Scientist: The target is a nucleoside transporter from Enterobacterales, or possibly one domain of it: MTSGPAYYNLSAGTFRNTGSSEMKDGIYRVVFESSLPSFGEGIVVISDGKVHGGDIGFVCRGRLARPVMELSISQYDNELPSVLGMEGNYDLVLKYEKTDDDEYYFTGHVKGDESRVITANAVFITGLLPS

The starting nanobody, numbered sequentially along its chain, is: EVQLVESGGGLVQPGGSLTLSCAASGFTVRFYRMAWYRQAPGKKRELVAAIENVGATEYMDSVKGRFTISRDNAKNSVYLQMNSLRAEDTAVYYCARINLVREGRDSWGQGTLVTVSS

Computed backbone of the complex, before any changes:
């Protein structure tokens, strides 16, 4: 559980502890796909274990409990279709893992419907303003 | 470091078949969109086939039904099965790892030459 040696040179881009995949606070670009052949992009903010974000038609809010992320998805633009074919609000259960320096891969599904699968790639863009 | 090593190119008669292989190291192919591109002399490099994170495949029109892209996660490799080859398929074929979130960070192999000639 203690994270001492796992933090060596996170910004250096060389040998890293690949067994430690903690997502640092910051703003991330996300590109995602679903088991329907559809594709989306968005921004998420991670702060103190909380996730907030969205794309052109949806917002998400959730929590990290590594290696799991649970998200609530809410539509704010009724004219945009869901990439998952869902009507209204729904929840996602996602697992994530680090794939490279500041890059992550997510896989998961709609809570209660494992046939609706989603995958995503995310990259860290920038840190948050200080409190 | 990321490396992509193509193999399986060669000289083949029209109507013949070849299998191209792309062995990847320094990353896990399952996490990325992987693609085959080709470049014939005097032409621009063009997308031939891609395989997405979820396993969906995409092909340029002229190769649909003849070419099949596949991924073997256990061998960390990507393949292009090429059947019913034609003279216009002659090109250097490149394997690529496509970075969906960082433009300009795609990775490329050195290429393997396919020559279709009678």

Colleague: All the structures and outcomes here are computed predictions, and none has been checked by experiment.

Scientist: The first round substitutes F to R at position 31, in the binder's CDR1. The phenylalanine lies against target E97, T99 and Y105, and its backbone hydrogen-bonds to N121. Does this improve binding, or is it a liability?

Colleague: It's predicted to be a serious liability, so the starting design remains the parent, the one we build on. The variant can't be placed reliably on the target, which leaves no contacts to interpret. Possibly a long, flexible side chain is a poor replacement for a flat ring here.

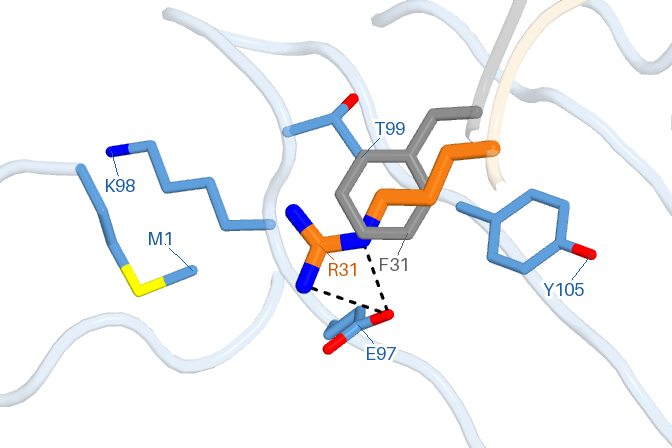
F to R at position 31, with the old side chain in gray, the new one in orange, and target residues including E97, T99 and Y105 in blue. The close-ups each come from a single predicted structure, whose polar contacts are dashed; the discussion ignores those that don't recur across predictions.

Scientist: Help me understand how N to T at position 53, in CDR2, affects recognition. The asparagine rests on target Y105 and hydrogen-bonds to N121.

Colleague: Predicted recognition improves, and this becomes the parent. Threonine keeps the contact with Y105 and hydrogen-bonds to target T119 instead of N121. Its compact shape may fit better against these strands.

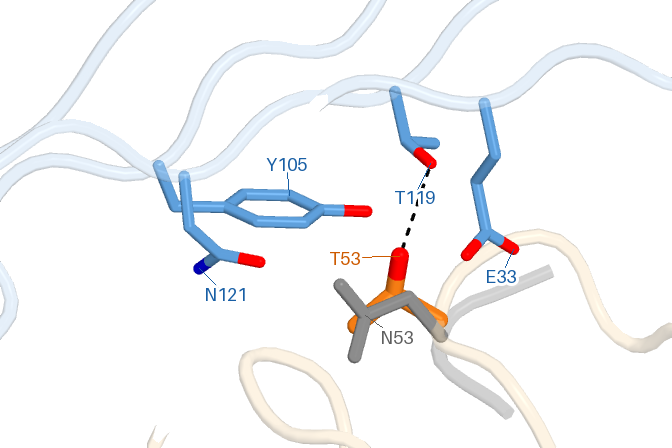
N to T at position 53, with target E33, Y105, T119 and N121.

Scientist: Next door, binder E52 presses against target E33, putting two negative charges close together. Is E to N at position 52 likely to be harmful?

Colleague: No, it's predicted to be beneficial, and it is carried forward. Asparagine still touches E33 and adds a hydrogen bond to the backbone of target S34, while binder T53 settles against T119. A neutral amide probably relieves the repulsion while remaining a useful polar partner.

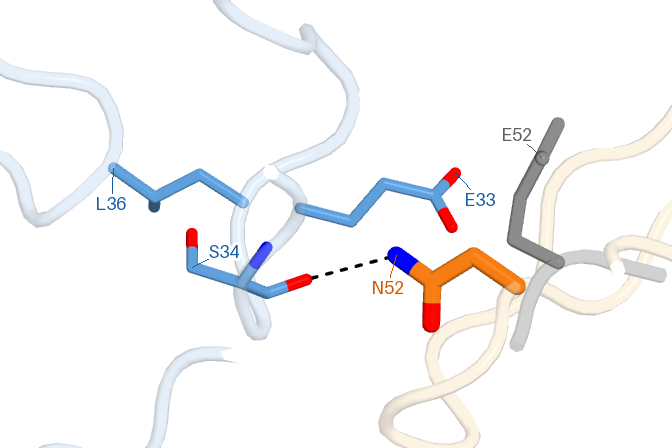
E to N at position 52, with target E33, S34 and L36.

Scientist: In CDR3, V101 nestles among target V31, N121, A122 and V123, with a backbone hydrogen bond to R29. Does V to E at position 101 compromise binding relative to the parent?

Colleague: Yes, modelled binding suffers, so valine stays. Glutamate keeps the backbone bond but loses A122 and sits near target E103. That residue loses its hydrogen bond with binder N99 and its salt bridge with binder R102. The likely trouble is a negative charge on a largely nonpolar patch beside another acid.

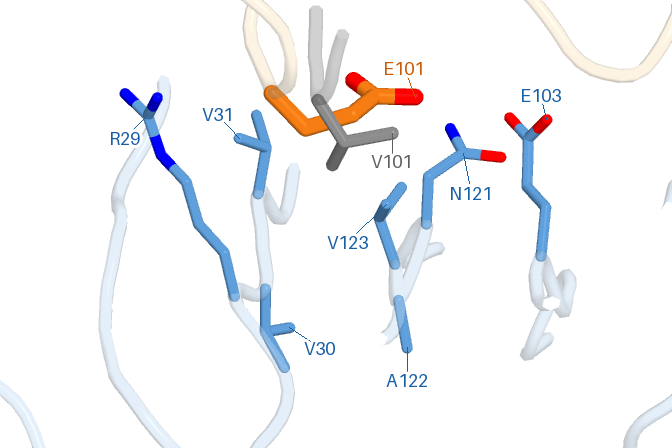
V to E at position 101, with target R29, V31, E103, N121, A122 and V123.

Scientist: Binder T53 now touches target Y105 and T119, hydrogen-bonds to E33 and T119, and also bonds to E33 through its backbone. Would T to P at position 53 be a step backward?

Colleague: No, the prediction is more like standing still, and the parent keeps threonine. Proline stays against Y105 and T119 but makes none of those hydrogen bonds. That suggests a compact fit matters more here than the bonds do.

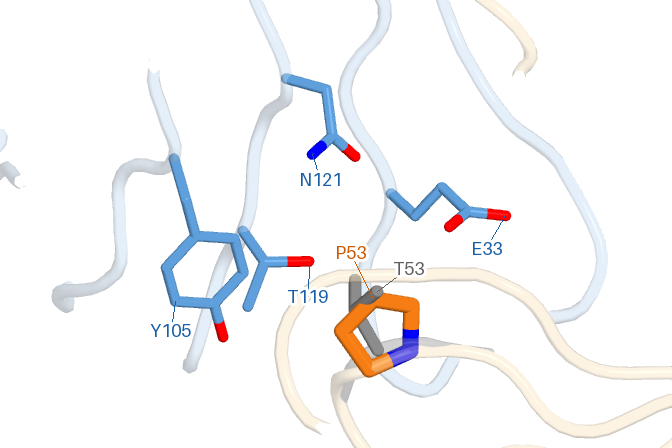
T to P at position 53, with target E33, Y105, T119 and N121.

Scientist: Take V to Y at position 101, replacing the valine that sits on target V31, N121, A122 and V123. Describe how that variant binds compared with the parent.

Colleague: It's expected to bind far more weakly, and is set aside. Tyrosine leans on target R29 and loses A122. Binder V54 picks up target I118, but N99 loses its bond to target E103, and R102 lets go of target D101 and V123. The large ring seems to disturb the seating of CDR3.

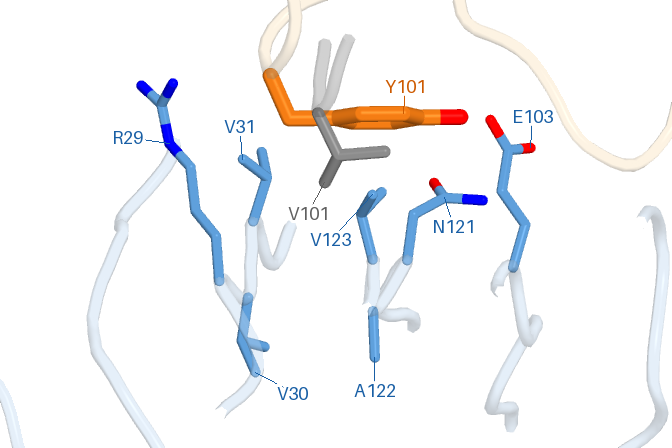
V to Y at position 101, with target R29, V31, N121, A122 and V123.

Scientist: Its CDR3 neighbour L100 contacts target V31. Does L to F at position 100 improve binding, or is it a liability?

Colleague: It's a predicted liability, so leucine stays. Phenylalanine touches target V31 and F39 and makes a backbone hydrogen bond to R29, but binder T53 loses its backbone bond to E33. Accommodating the ring may shift CDR2, so a local gain in contact can carry a cost elsewhere.

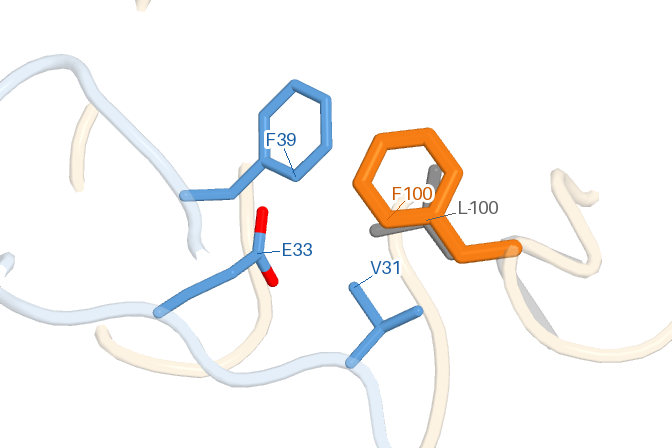
L to F at position 100, with target V31, E33 and F39.

Scientist: I wonder what V to S at position 54 does for recognition. This CDR2 valine lies against target S34, S35, V117 and T119.

Colleague: Recognition is predicted to suffer, and the parent is unchanged. Serine gives up that packing for a hydrogen bond to the backbone of S34. Binder N52 loses its own bond there and turns to target E33. The rearranged bonds probably can't repay the loss of valine's nonpolar surface.

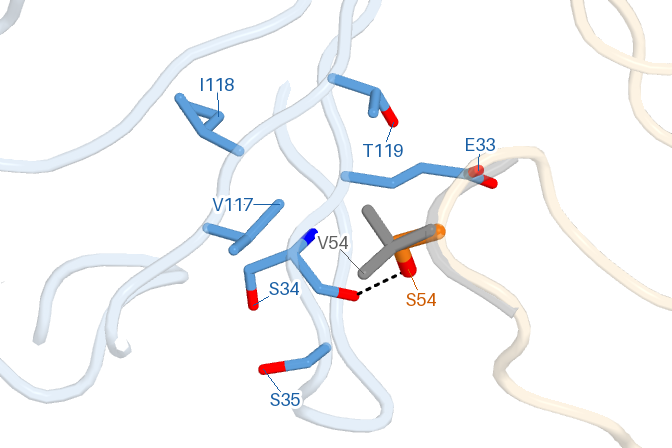
V to S at position 54, with target E33, S34, S35, V117 and T119.

Scientist: In CDR1, Y32 hydrogen-bonds to target E103. Is Y to W at position 32 likely to harm binding?

Colleague: Yes, the computed harm is large, so tyrosine stays. Tryptophan only grazes E103. It is bulkier and lacks the hydroxyl, and its ring NH presumably can't reach the carboxylate in the same way.

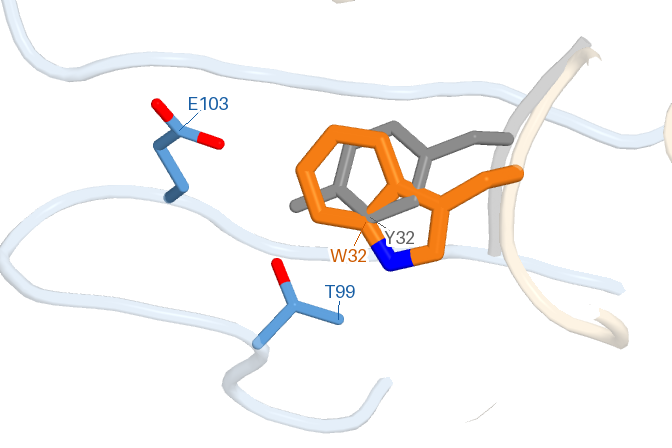
Y to W at position 32, with target T99 and E103.

Scientist: Binder N99, in CDR3, also hydrogen-bonds to target E103. Does N to S at position 99 compromise binding?

Colleague: No, it roughly matches the parent in the predictions, and isn't adopted. The shorter serine has no lasting contact with the target, so this bond appears dispensable. Its loss is therefore unlikely to be the main explanation for the results at position 101.

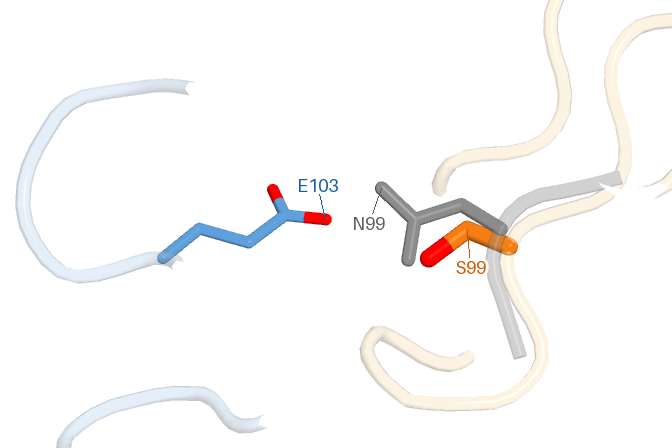
N to S at position 99, with target E103.

Scientist: R102 in CDR3 forms a salt bridge with target E103, hydrogen-bonds to the backbone of D101 and lies against V123. Would R to G at position 102 be a step backward?

Colleague: Yes, predicted binding worsens sharply, and arginine is kept. Glycine merely brushes target R29. Binder R105 takes up a salt bridge with E103 and binder V101 gains contact with target V30, but that apparently can't replace R102's combination of charge, reach and packing. Glycine may also loosen the loop.

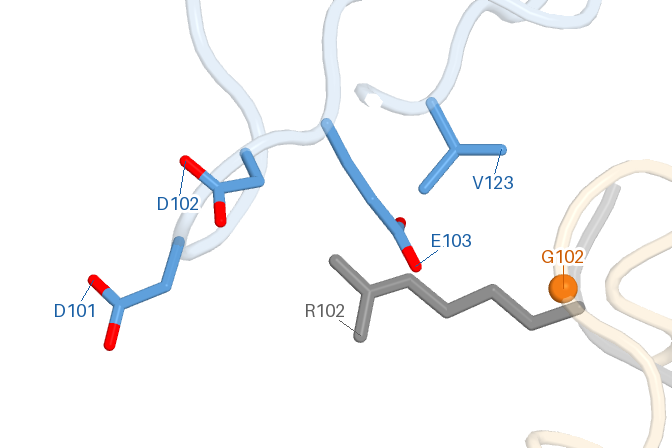
R to G at position 102, with target D101, D102, E103 and V123.

Scientist: Another binder arginine, R30 in CDR1, forms a salt bridge with target E97. Is R to K at position 30 an improvement or a liability?

Colleague: Neither; it's predicted to be neutral, and the parent stands. Lysine loses the salt bridge and only skims target Y105. That bridge seems to contribute little, although this round doesn't test removing the positive charge.

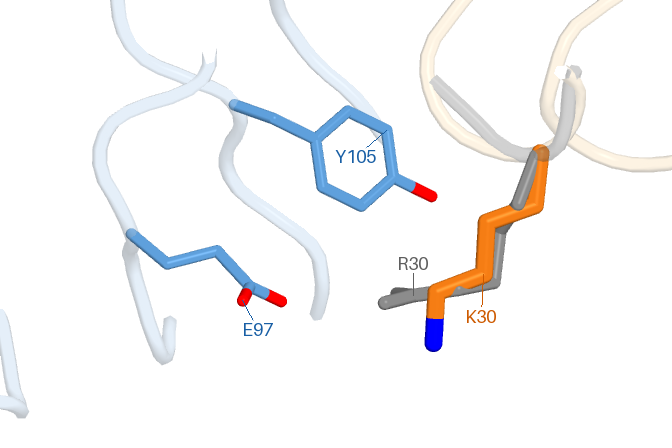
R to K at position 30, with target E97 and Y105.

Scientist: How does R to Y at position 102 affect recognition? Again, the arginine engages target D101, E103 and V123.

Colleague: Modelled recognition suffers badly, so arginine stays. Tyrosine finds no stable partner. Binder V101 trades target A122 for contact with R29, and N99 loses its bond to E103. Together with glycine, this suggests bulk alone is insufficient and that this acidic stretch favors a positive hydrogen-bond donor.

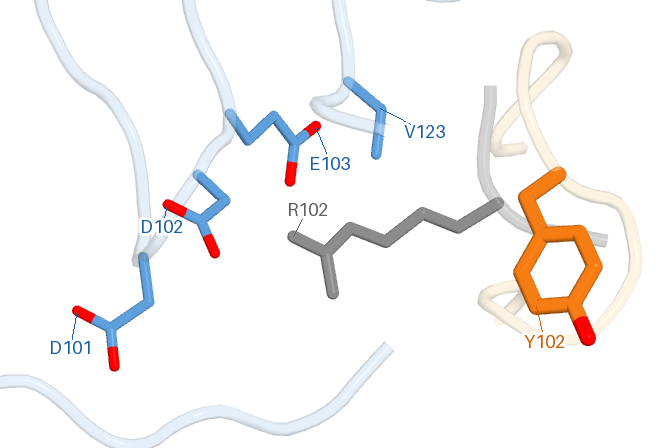
R to Y at position 102, with target D101, D102, E103 and V123.

Scientist: E58 in CDR2 makes only glancing contact with target P37. Is E to D at position 58 likely to be harmful?

Colleague: No, it's expected to be neutral, and we keep the parent. Aspartate makes no persistent contact. The position probably lies at the rim of the interface, where shortening a side chain changes little.

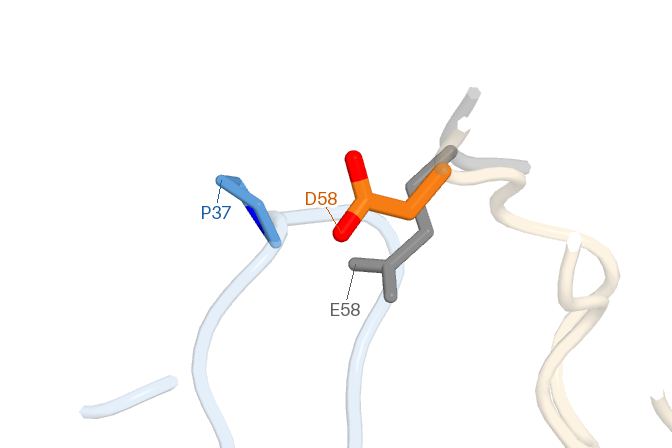
E to D at position 58, with target P37.

Scientist: Does L to I at position 100 compromise binding? The parent's leucine rests on target V31.

Colleague: Yes, predicted binding is weaker, and leucine remains. Isoleucine touches target E33 and N121 as well as V31, so the contacts don't readily explain the drop. Branching closer to the backbone may suit this spot less well.

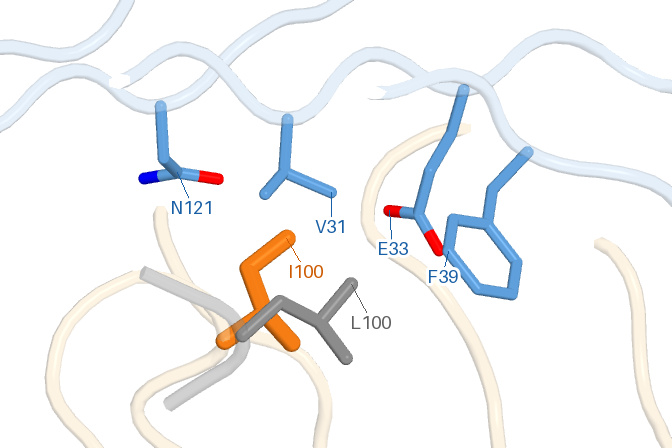
L to I at position 100, with target V31, E33, F39 and N121.

Scientist: Would T to Y at position 53 be a step backward? The threonine sits against target Y105 and T119, with hydrogen bonds to E33 and T119.

Colleague: Yes, a large one in the predictions, so threonine stays. No dependable bound arrangement emerges. Since threonine and proline are both accommodated, I'd infer that tyrosine is too big for the space.

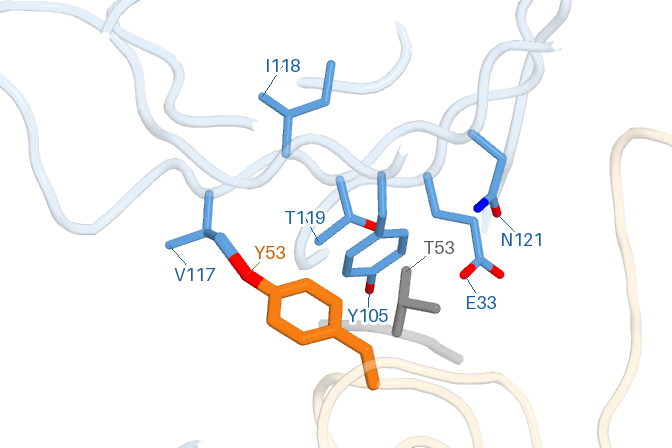
T to Y at position 53, with target E33, Y105, T119 and N121.

Scientist: Describe how binding compares with the parent after L to W at position 100, again replacing the leucine against target V31.

Colleague: The variant is computed to bind more weakly and isn't kept. Tryptophan reaches target V31, E33 and F39 and makes a backbone bond to R29. As with phenylalanine, binder T53 loses its backbone bond to E33. All three replacements are hydrophobic, so leucine's particular shape seems to matter.

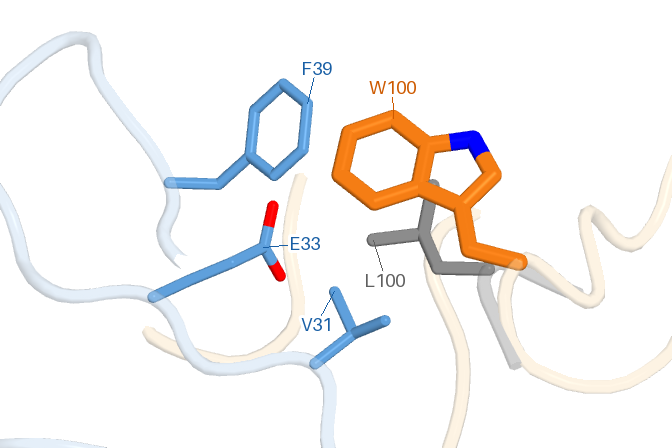
L to W at position 100, with target V31, E33 and F39.

Scientist: Binder F31 still lies on target E97, T99 and Y105, with its backbone bonded to N121. Does F to H at position 31 improve binding, or is it a liability?

Colleague: It improves predicted binding and becomes the parent. Histidine preserves those contacts and adds a hydrogen bond to E97. It likely suits this partly polar patch by being both a flat ring and a donor, whereas phenylalanine offers only the ring and arginine lacks one.

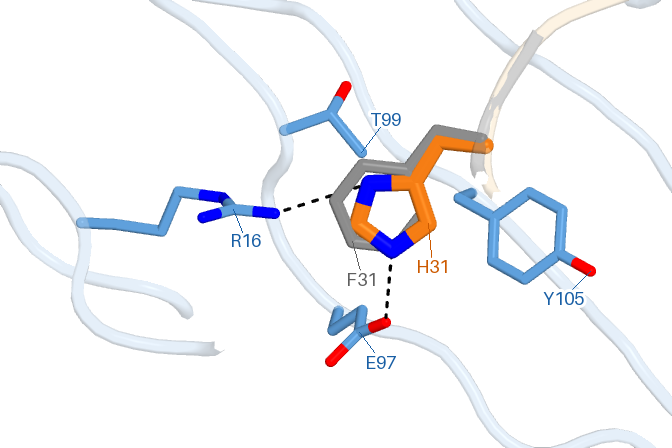
F to H at position 31, with target R16, E97, T99 and Y105.

Scientist: Which design comes out best overall?

Colleague: The one combining N to T at position 53, E to N at position 52 and F to H at position 31. It is predicted to bind far better than the start, with a confidently modelled interface. Its sequence is: EVQLVESGGGLVQPGGSLTLSCAASGFTVRHYRMAWYRQAPGKKRELVAAINTVGATEYMDSVKGRFTISRDNAKNSVYLQMNSLRAEDTAVYYCARINLVREGRDSWGQGTLVTVSS

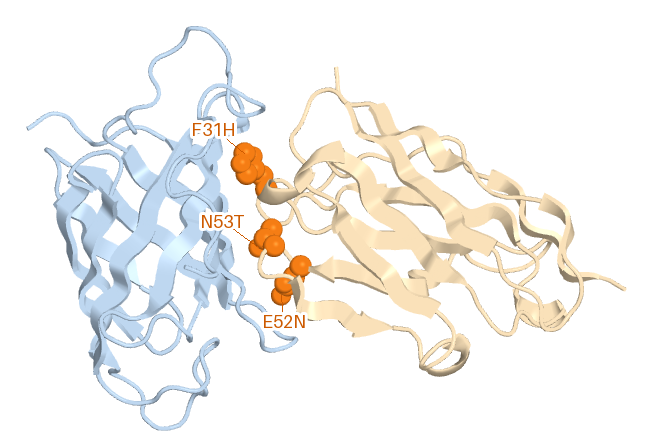
The whole final complex, with the target in pale blue, the binder in pale orange and the side chains that differ from the start as orange spheres.

Scientist: So what does this target want from a binder?

Colleague: The predictions favor closely fitting side chains on its strands and suitable partners for its acidic residues. In CDR1, that means a hydrogen-bonding ring, histidine, at position 31 beside target E97, and tyrosine at 32 to reach target E103. In CDR2, they favor neutral asparagine at 52 beside target E33, a compact threonine or proline at 53, and nonpolar valine at 54. In CDR3, they favor leucine at 100 and valine at 101 over the patch around target V31, with arginine at 102 engaging target D101 and E103.

Binder positions 30, 58 and 99 tolerate the conservative substitutions tried. The predictions argue against acids at 52 or 101, larger aromatic rings at 32, 53, 100 or 101, arginine at 31, serine at 54, isoleucine at 100, and giving up the arginine at 102. Extra contacts alone are a poor guide: the favored side chains suit the local shape and charge while leaving their neighbours' interactions intact.